# Mutating a minibinder against a CesT family chaperone

The target was a CesT family type III secretion system chaperone from Paraburkholderia strydomiana. Its binding site combined nonpolar, aromatic and charged side chains from several helices with a loop near the C-terminus.

Target sequence: MDIDYYRPLIEALCATVGLPDADHMLDKRLIKVEGFDIRLDHFNDDTGLHIVFELGAVAPERMLDMYRLMLEANVLVYAQDKAQLGVDRGTGNSVLLVRAELPELTGETLADLLAHYAKHGRYWQQNIFRATDGQYQAVVSDASVWIRA

Starting binder sequence: SYKMSGEFRAPVTFMLVIVARNHNLSTSEALELLKLVQEAAERGINSPEDAKKIIRKFVEEKQ

In silico complex, binder last:
Amino acid sequence: MDIDYYRPLIEALCATVGLPDADHMLDKRLIKVEGFDIRLDHFNDDTGLHIVFELGAVAPERMLDMYRLMLEANVLVYAQDKAQLGVDRGTGNSVLLVRAELPELTGETLADLLAHYAKHGRYWQQNIFRATDGQYQAVVSDASVWIRA
Amino acid sequence: SYKMSGEFRAPVTFMLVIVARNHNLSTSEALELLKLVQEAAERGINSPEDAKKIIRKFVEEKQ
Repeated sequence: MDIDYYRPLIEALCATVGLPDADHMLDKRLIKVEGFDIRLDHFNDDTGLHIVFELGAVAPERMLDMYRLMLEANVLVYAQDKAQLGVDRGTGNSVLLVRAELPELTGETLADLLAHYAKHGRYWQQNIFRATDGQYQAVVSDASVWIRA
Repeated sequence: SYKMSGEFRAPVTFMLVIVARNHNLSTSEALELLKLVQEAAERGINSPEDAKKIIRKFVEEKQ
């Protein structure tokens, strides 16, 4: 028999963070964490939960540079976490995708996971994807490490 | 659990990409450097300036 891990987990999350309406969250499959929009994708025949952080679209003239940056960063993101940067083909949005196993999560560990990756995704969204050219170059300059005087 | 917050991990990831580009680091070198930064952060050495010092030393030793 199929075990419904998803509903109890969302109920536990709501209890942990003090939200009263688990039914609304289960119906919409969309939540807001620290002002960041997050989509939850779950298939009934799979114990996986796919958590998608929407980072926004990249302007067409920046796509080559930004998508290459995302590919280079994914080597490091993969090594650190079970997360990856990607592009939603249907919307054209850049995303941060996290897969977790429903039976391994509690309300508390899901809340921690969401907060962690919301902060990670917000950095990319604000400083890289949605930044003006000047703002982005400032971030690149700050990220540069001056080795030779 | 997540020992390093997303506030620290994302900028460090971006910094390492930029440094790898600027100093022509291989994938293996970038991953080694990431490990060094993470290990320092686990010991509480986790400011952006601390990360830059670790990276500078690593790149200088590869010269």

The binder had 63 residues, so every residue numbered above 63 here belongs to the target, and all the others named belong to the binder. Binder helix 1 supplied most of the interface, helix 2 lay beside target Val75, Leu76 and Gln80, and helix 3 met the stretch from Asp142 to Ile147.

All structures and binding outcomes were predicted by a model, not measured in experiments. Each candidate was made from, and compared with, the best design so far, called the baseline.

## T13H and V59I

Thr13 in helix 1 touched target Ala73 and Leu76 and hydrogen-bonded to Gln80, while Val59 in helix 3 rested against Ile147. With T13H and V59I, predicted binding improved, and this candidate became the baseline.

His13 kept Leu76 and the Gln80 bond while trading Ala73 for Val77. Ile59 stayed on Ile147, and binder Met4 reached Gln80. The larger side chains may have filled space better, though neither could be credited separately.

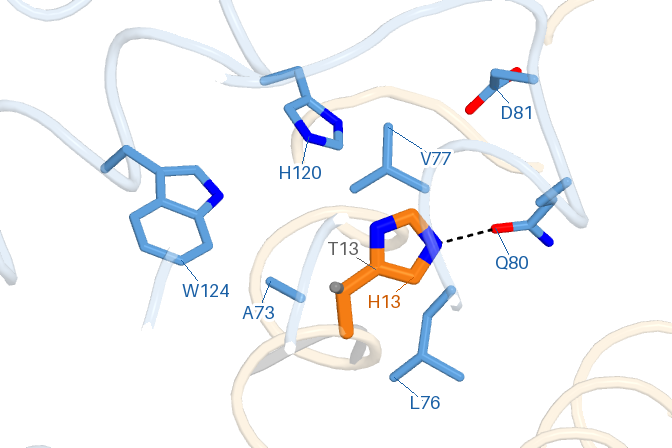
T13H near Leu76, Val77 and Gln80, with the old side chain gray, the new one orange and target residues blue. Only one of the repeated predictions is pictured each time, with dashes for its possible hydrogen bonds; the text goes by what most predictions agree on, which may be fewer bonds.

## A10Q and L31A

A10Q enlarged a helix 1 alanine lying against His120 and Tyr123, and L31A shortened a helix 2 leucine touching Val75. The candidate ranked far worse, and the model could not place it reliably. Crowding at position 10 or lost nonpolar contact at 31 might have been responsible.

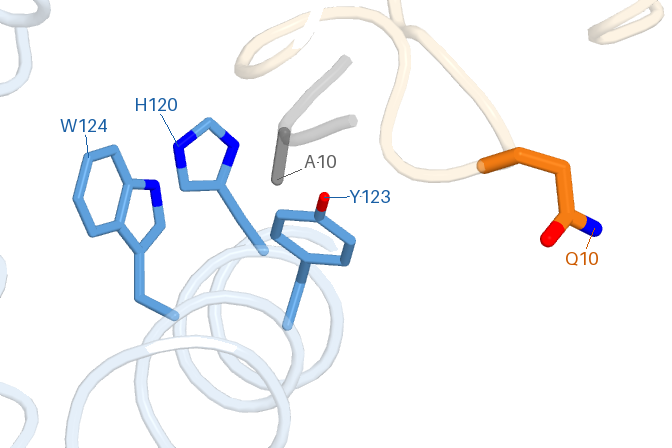
A10Q laid onto the earlier pose, beside target His120, Tyr123 and Trp124.

## L16R

Leu16 in helix 1 met target Leu76. Changing it to arginine made the binder much less likely to bind, by the model. No dependable pose emerged, plausibly because a charged group was poorly suited to a nonpolar contact between leucines.

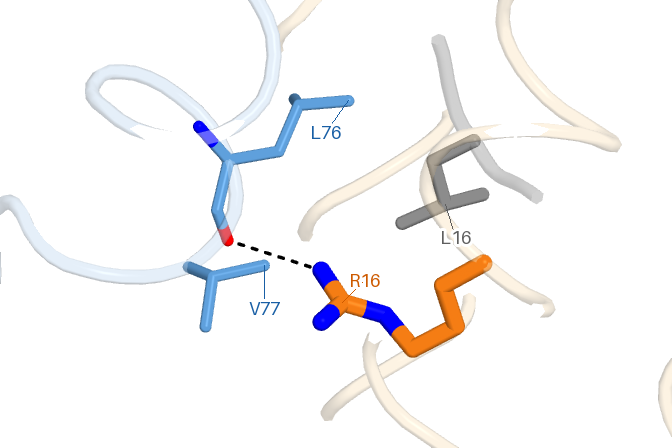
L16R beside target Leu76 and Val77.

## A10S and L31Y

Ala10, against His120 and Tyr123, became serine, and Leu31, against Val75, became tyrosine. Predicted affinity fell sharply.

Ser10 kept both neighbors and added a hydrogen bond to His120, while Tyr31 left Val75 for Ala79. The new bond may not have repaid the cost of stripping water from a hydroxyl, or the ring may have fitted poorly.

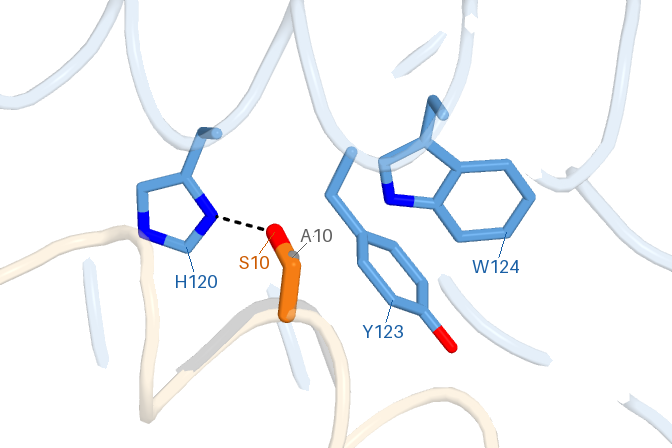
A10S with target His120, Tyr123 and Trp124.

## S47T

S47T added a methyl group to a loop serine that had no consistent target contact. Predicted binding was essentially unchanged, and the baseline kept serine. Thr47 also stayed off the target, which probably explained the indifference.

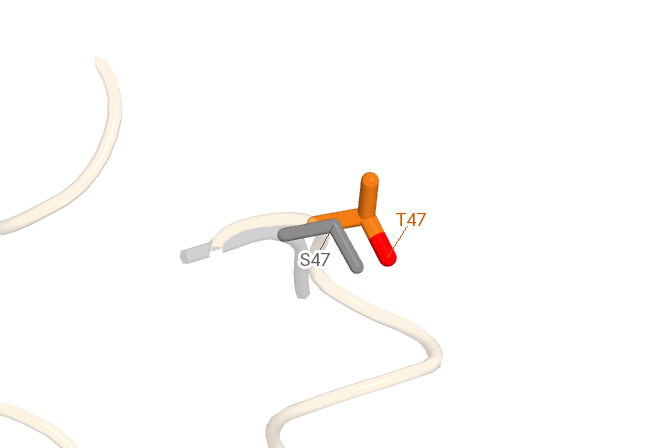
S47T, with no target residue near enough to draw.

## N22R and I55L

Asn22 in helix 1 grazed Ser144, and Ile55 in helix 3 leaned on Val145. After N22R and I55L, the modelled interface deteriorated.

Arg22 only brushed Ser144 and Val145, and Leu55 still met Val145. However, binder His23 lost its hydrogen bond to the Val145 backbone, suggesting a looser hold on the target loop.

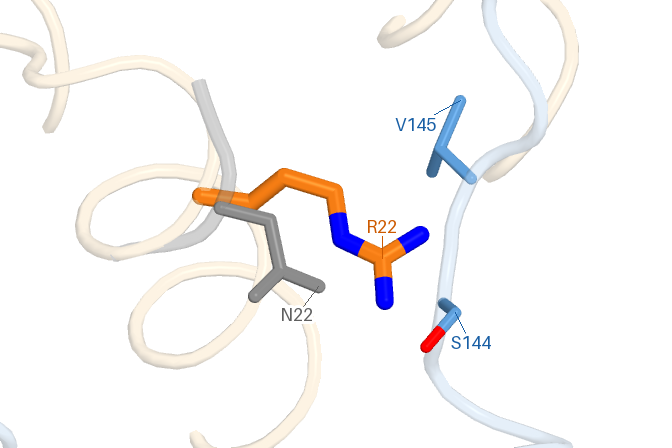
N22R near target Ser144 and Val145.

## M4I and L16F

This candidate replaced Met4, a loop residue touching Gln80, with isoleucine, and Leu16, touching Leu76, with phenylalanine. Predicted binding was greatly reduced.

Ile4 made a backbone hydrogen bond to His116, and Phe16 retained Leu76. These contacts did not explain the drop, although the ring may have been too bulky.

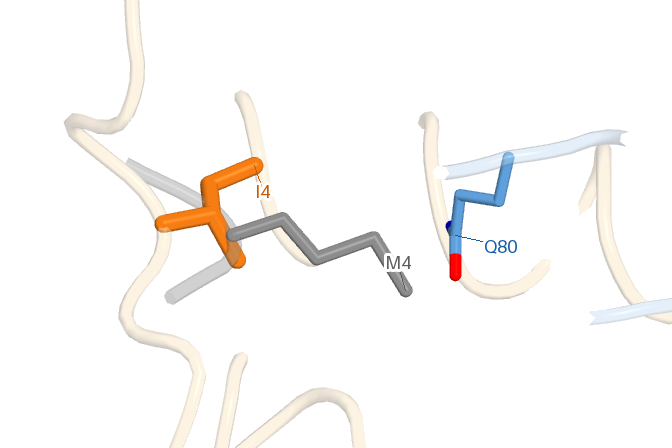
M4I beside target Gln80.

## F14H and K52L

Phe14 in helix 1 sat among Leu69, Tyr123, Ile128, Tyr136, Val139, Val140 and Ala143. Lys52 in helix 3 touched Val145 and held Asp142 through a salt bridge and a bond to its backbone. Together, F14H and K52L ranked worse.

His14 hydrogen-bonded to both tyrosines but lost Val139, Val140 and Ala143, while Leu52 moved to Ser144 and Trp146. A less well filled hydrophobic pocket and the missing charge pair were both plausible costs.

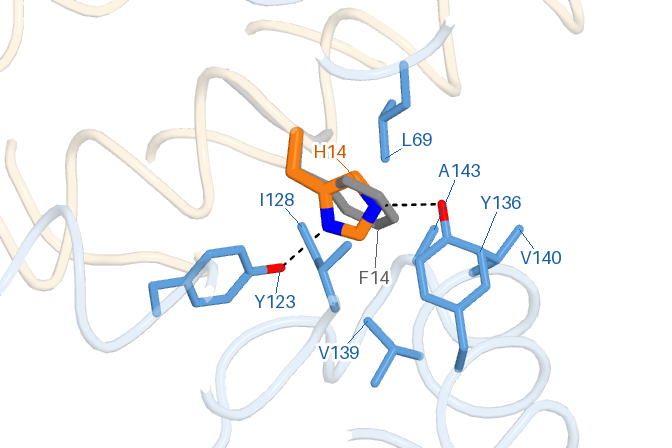
F14H among target Leu69, Tyr123, Ile128 and Tyr136.

## R9K and V19A

In helix 1, Arg9 contacted Gln80 and His116 and formed a salt bridge with Asp81, while Val19 touched Val145. Predicted affinity rose with R9K and V19A, and both were carried forward.

Lys9 preserved the salt bridge, hydrogen-bonded to His116 and reached His120, whereas Ala19 made no lasting contact. Lysine may have suited this polar patch better, but its effect was not isolated.

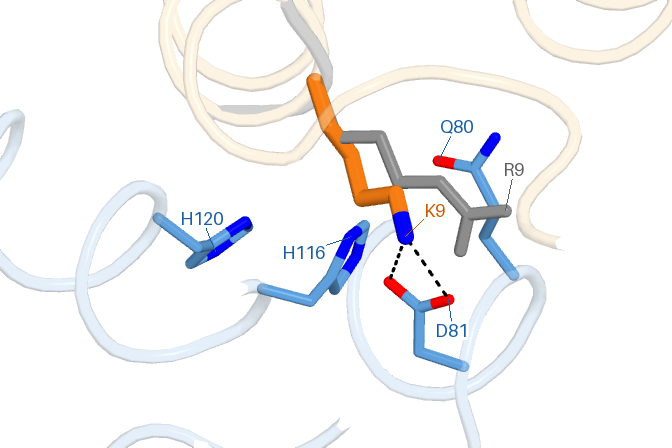
R9K with target Gln80, Asp81, His116 and His120.

## Y2R and H13A

Y2R changed a loop tyrosine resting on His116, and H13A removed the ring that touched Leu76 and Val77 and bonded to Gln80. The model judged this candidate less likely to bind.

Arg2 kept His116, but Ala13 scarcely reached its neighbors and could not make the side-chain hydrogen bond. Position 13 may have needed both size and polarity.

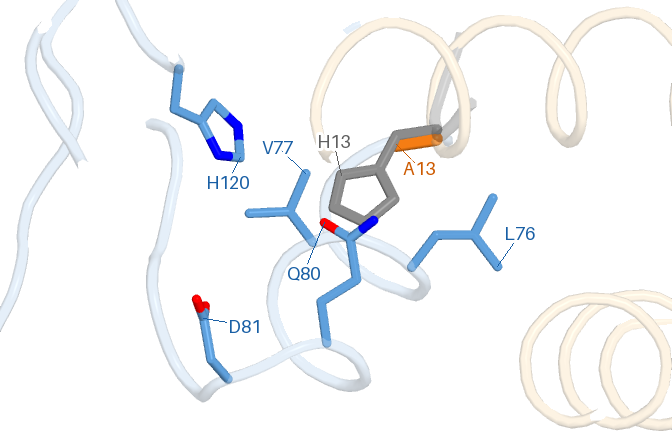
H13A near target Leu76, Val77 and Gln80.

## Y2F and V17L

Tyr2, on His116, became phenylalanine, and Val17 of helix 1, against Leu69, Glu72 and Ala73, became leucine. Predicted binding was reduced.

Phe2 added Leu113 and Tyr117, and Leu17 kept the same partners, so the contacts offered no clear explanation. Leucine perhaps fitted the space less comfortably than valine.

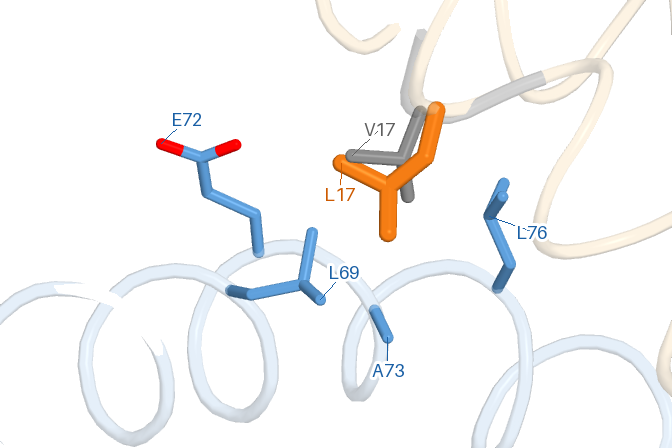
V17L against target Leu69, Glu72 and Ala73.

## A10R

A10R alone put a long, charged side chain where alanine met His120 and Tyr123. The modelled interface deteriorated severely.

The binder shifted, with Arg10 retaining only Tyr123. The Gly6 backbone bond to His116 and the Lys9 salt bridge to Asp81 both disappeared. Consistent with the glutamine and serine candidates, this suggested a tight spot suited to a small nonpolar residue.

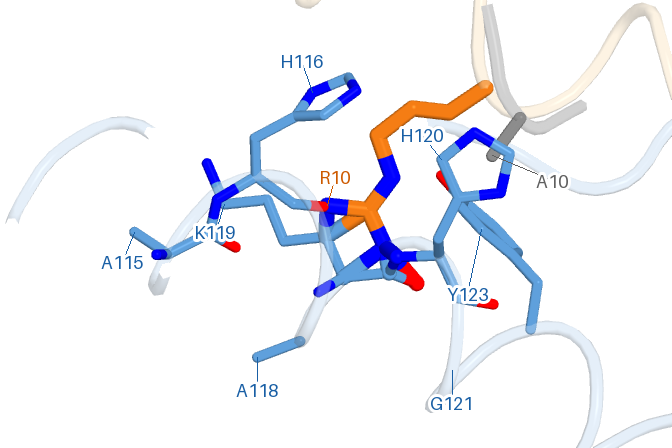
A10R with the old binder laid onto the new pose, near target His116, His120 and Tyr123.

## M4D and L31I

Met4 by now only skimmed Gln80 and His116, while Leu31 still touched Val75. With M4D and L31I, predicted affinity fell.

Asp4 formed a backbone hydrogen bond to His116, and Ile31 kept Val75. Lys9 lost its His116 bond and His120 contact, so the new acid may have disturbed that polar network.

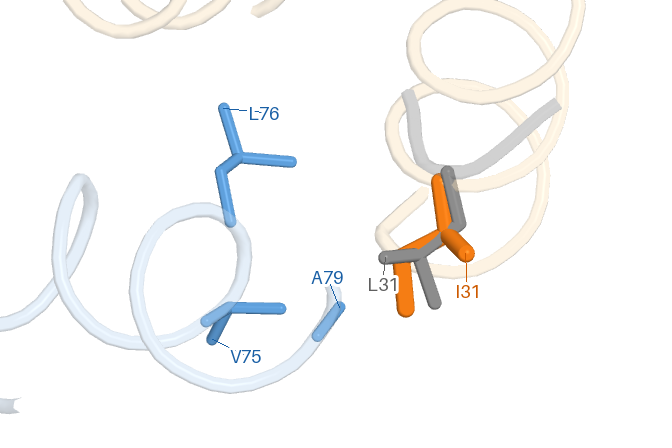
L31I beside target Val75, Leu76 and Ala79.

## H13T and V17I

H13T restored the starting threonine where histidine met Leu76, Val77 and Gln80. V17I enlarged the valine against Leu69, Glu72 and Ala73. The pair ranked far worse.

Thr13 kept the Gln80 bond but lost Val77, Ile17 lost Glu72, and neighboring Phe14 lost Tyr136. Helix 1 probably sat less snugly.

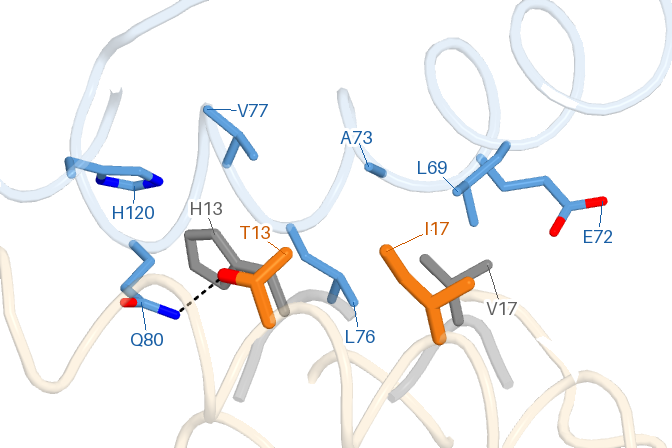
V17I and H13T with target Leu69, Glu72, Ala73, Val77 and Gln80.

## R21Y and L34V

Arg21 in helix 1 formed a salt bridge with Glu72, and Leu34 in helix 2 lay against Leu76 and Gln80. R21Y and L34V greatly reduced predicted binding.

Tyr21 hardly reached Glu72, while Val34 kept both partners. Possible causes included the lost bridge, the added ring, and valine's shorter reach and weaker preference for helices.

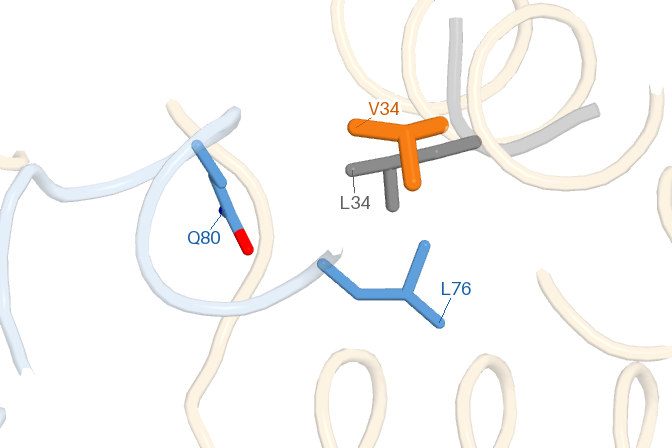
L34V beside target Leu76 and Gln80.

## V17M and L31W

Val17, against Leu69, Glu72 and Ala73, became methionine, and Leu31, against Val75, became tryptophan. By the model, binding became far less likely.

Met17 additionally reached Trp124, while Trp31 added Tyr78, Ala79 and a bond to the Val75 backbone. Yet His23 lost its bond to Val145, and Lys52 lost contact with that residue. Extra bulk may have pried the binder away elsewhere.

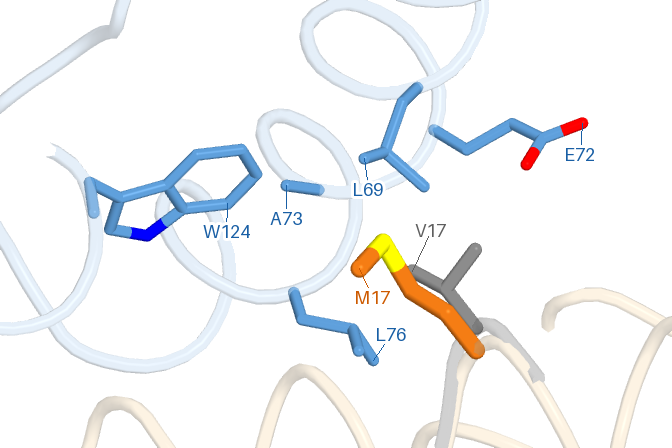
V17M among target Leu69, Glu72, Ala73 and Trp124.

## P11F

Pro11 in helix 1 touched Tyr123. Replacing it with phenylalanine improved predicted binding, and the mutation joined the baseline.

Phe11 kept Tyr123 and also reached Ala143, spanning two parts of the target. The gain may have come from this added packing, from restoring the backbone NH that proline lacks in a helix, or from both.

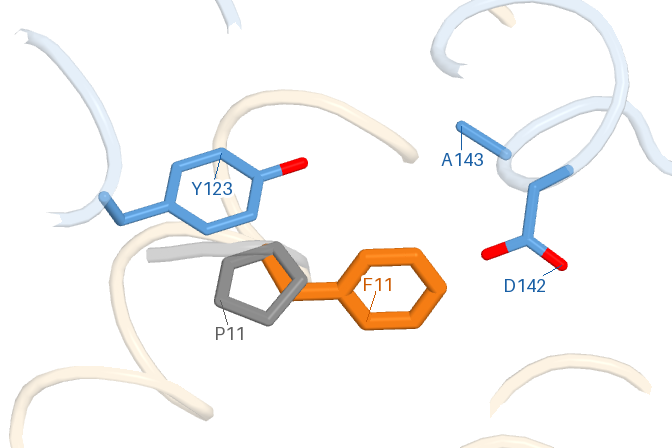
P11F with target Tyr123, Asp142 and Ala143.

## R21K

R21K exchanged the arginine paired with Glu72 for another positive residue. The candidate ranked about the same, and arginine stayed.

Lys21 had no persistent target contact, so the salt bridge appeared dispensable. In hindsight, its loss alone was unlikely to explain the result of R21Y with L34V.

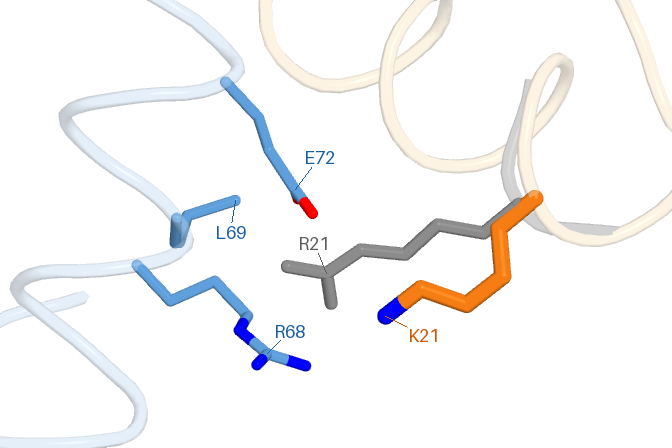
R21K near target Arg68, Leu69 and Glu72.

## F14W and L31F

Phe14, surrounded by Leu69, Ile128, Tyr136, Val139, Val140 and Ala143, became tryptophan, while Leu31, on Val75, became phenylalanine. The modelled interface deteriorated.

Trp14 gained Tyr123 and Asn127 but lost Tyr136, Val140 and Ala143, and Phe31 added Leu76 and Ala79. His23 and Lys52 both lost bonds to the target backbone, suggesting that one or both larger rings altered the fit.

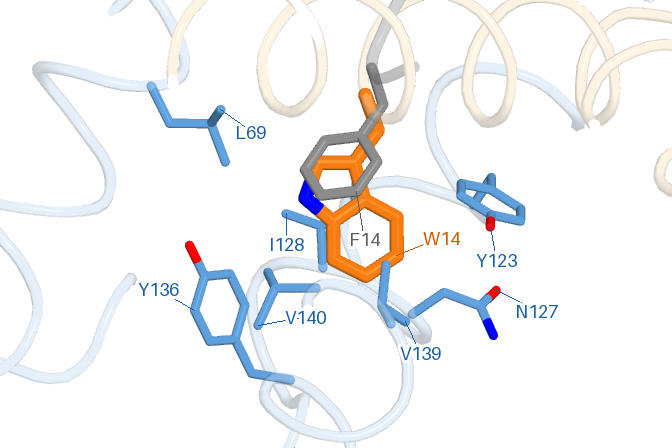
F14W among target Leu69, Tyr123, Asn127, Ile128 and Val139.

## The final design and the target's preferences

The best design was the P11F candidate, which also carried R9K, T13H, V19A and V59I. It ranked far better than the start, and its interface was predicted with confidence.

Final binder sequence: SYKMSGEFKAFVHFMLVIAARNHNLSTSEALELLKLVQEAAERGINSPEDAKKIIRKFIEEKQ

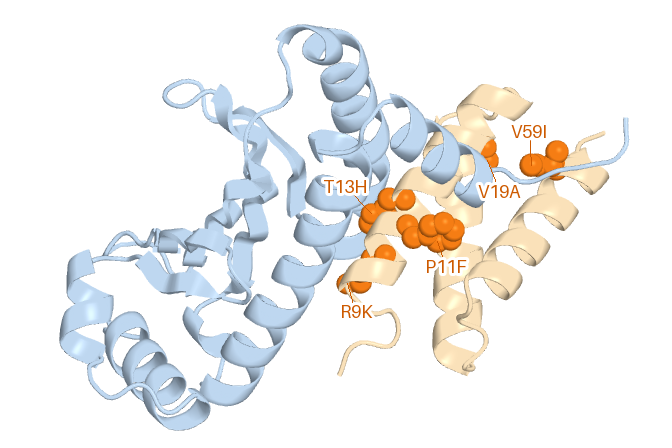
The final complex, with the target pale blue, the binder pale orange and side chains that differ from the start as orange spheres.

The predictions favored a closely fitted helix 1. Its nonpolar face combined a small Ala10 against His120 and Tyr123, Phe11 spanning Tyr123 and Ala143, Phe14 in the hydrophobic pocket, Leu16 on Leu76 and a compact Val17. Alongside these, Lys9 supplied a positive charge for Asp81, and His13 offered both packing and a hydrogen bond to Gln80. Single mutations supported the choices at 10, 11 and 16, whereas the others rested on pairs.

Around that helix, the favored design kept leucines at 31 and 34, isoleucines at 55 and 59 against Val145 and Ile147, and polar His23 and Lys52 bonded to the target backbone. Positions 21 and 47 tolerated conservative changes.

The predictions argued most directly against arginine at 10 or 16, and more tentatively against enlarging 17 or replacing Phe14 or Leu31. Extra contacts or hydrogen bonds often accompanied worse rankings, so the model appeared to reward additions only when the surrounding fit was largely preserved.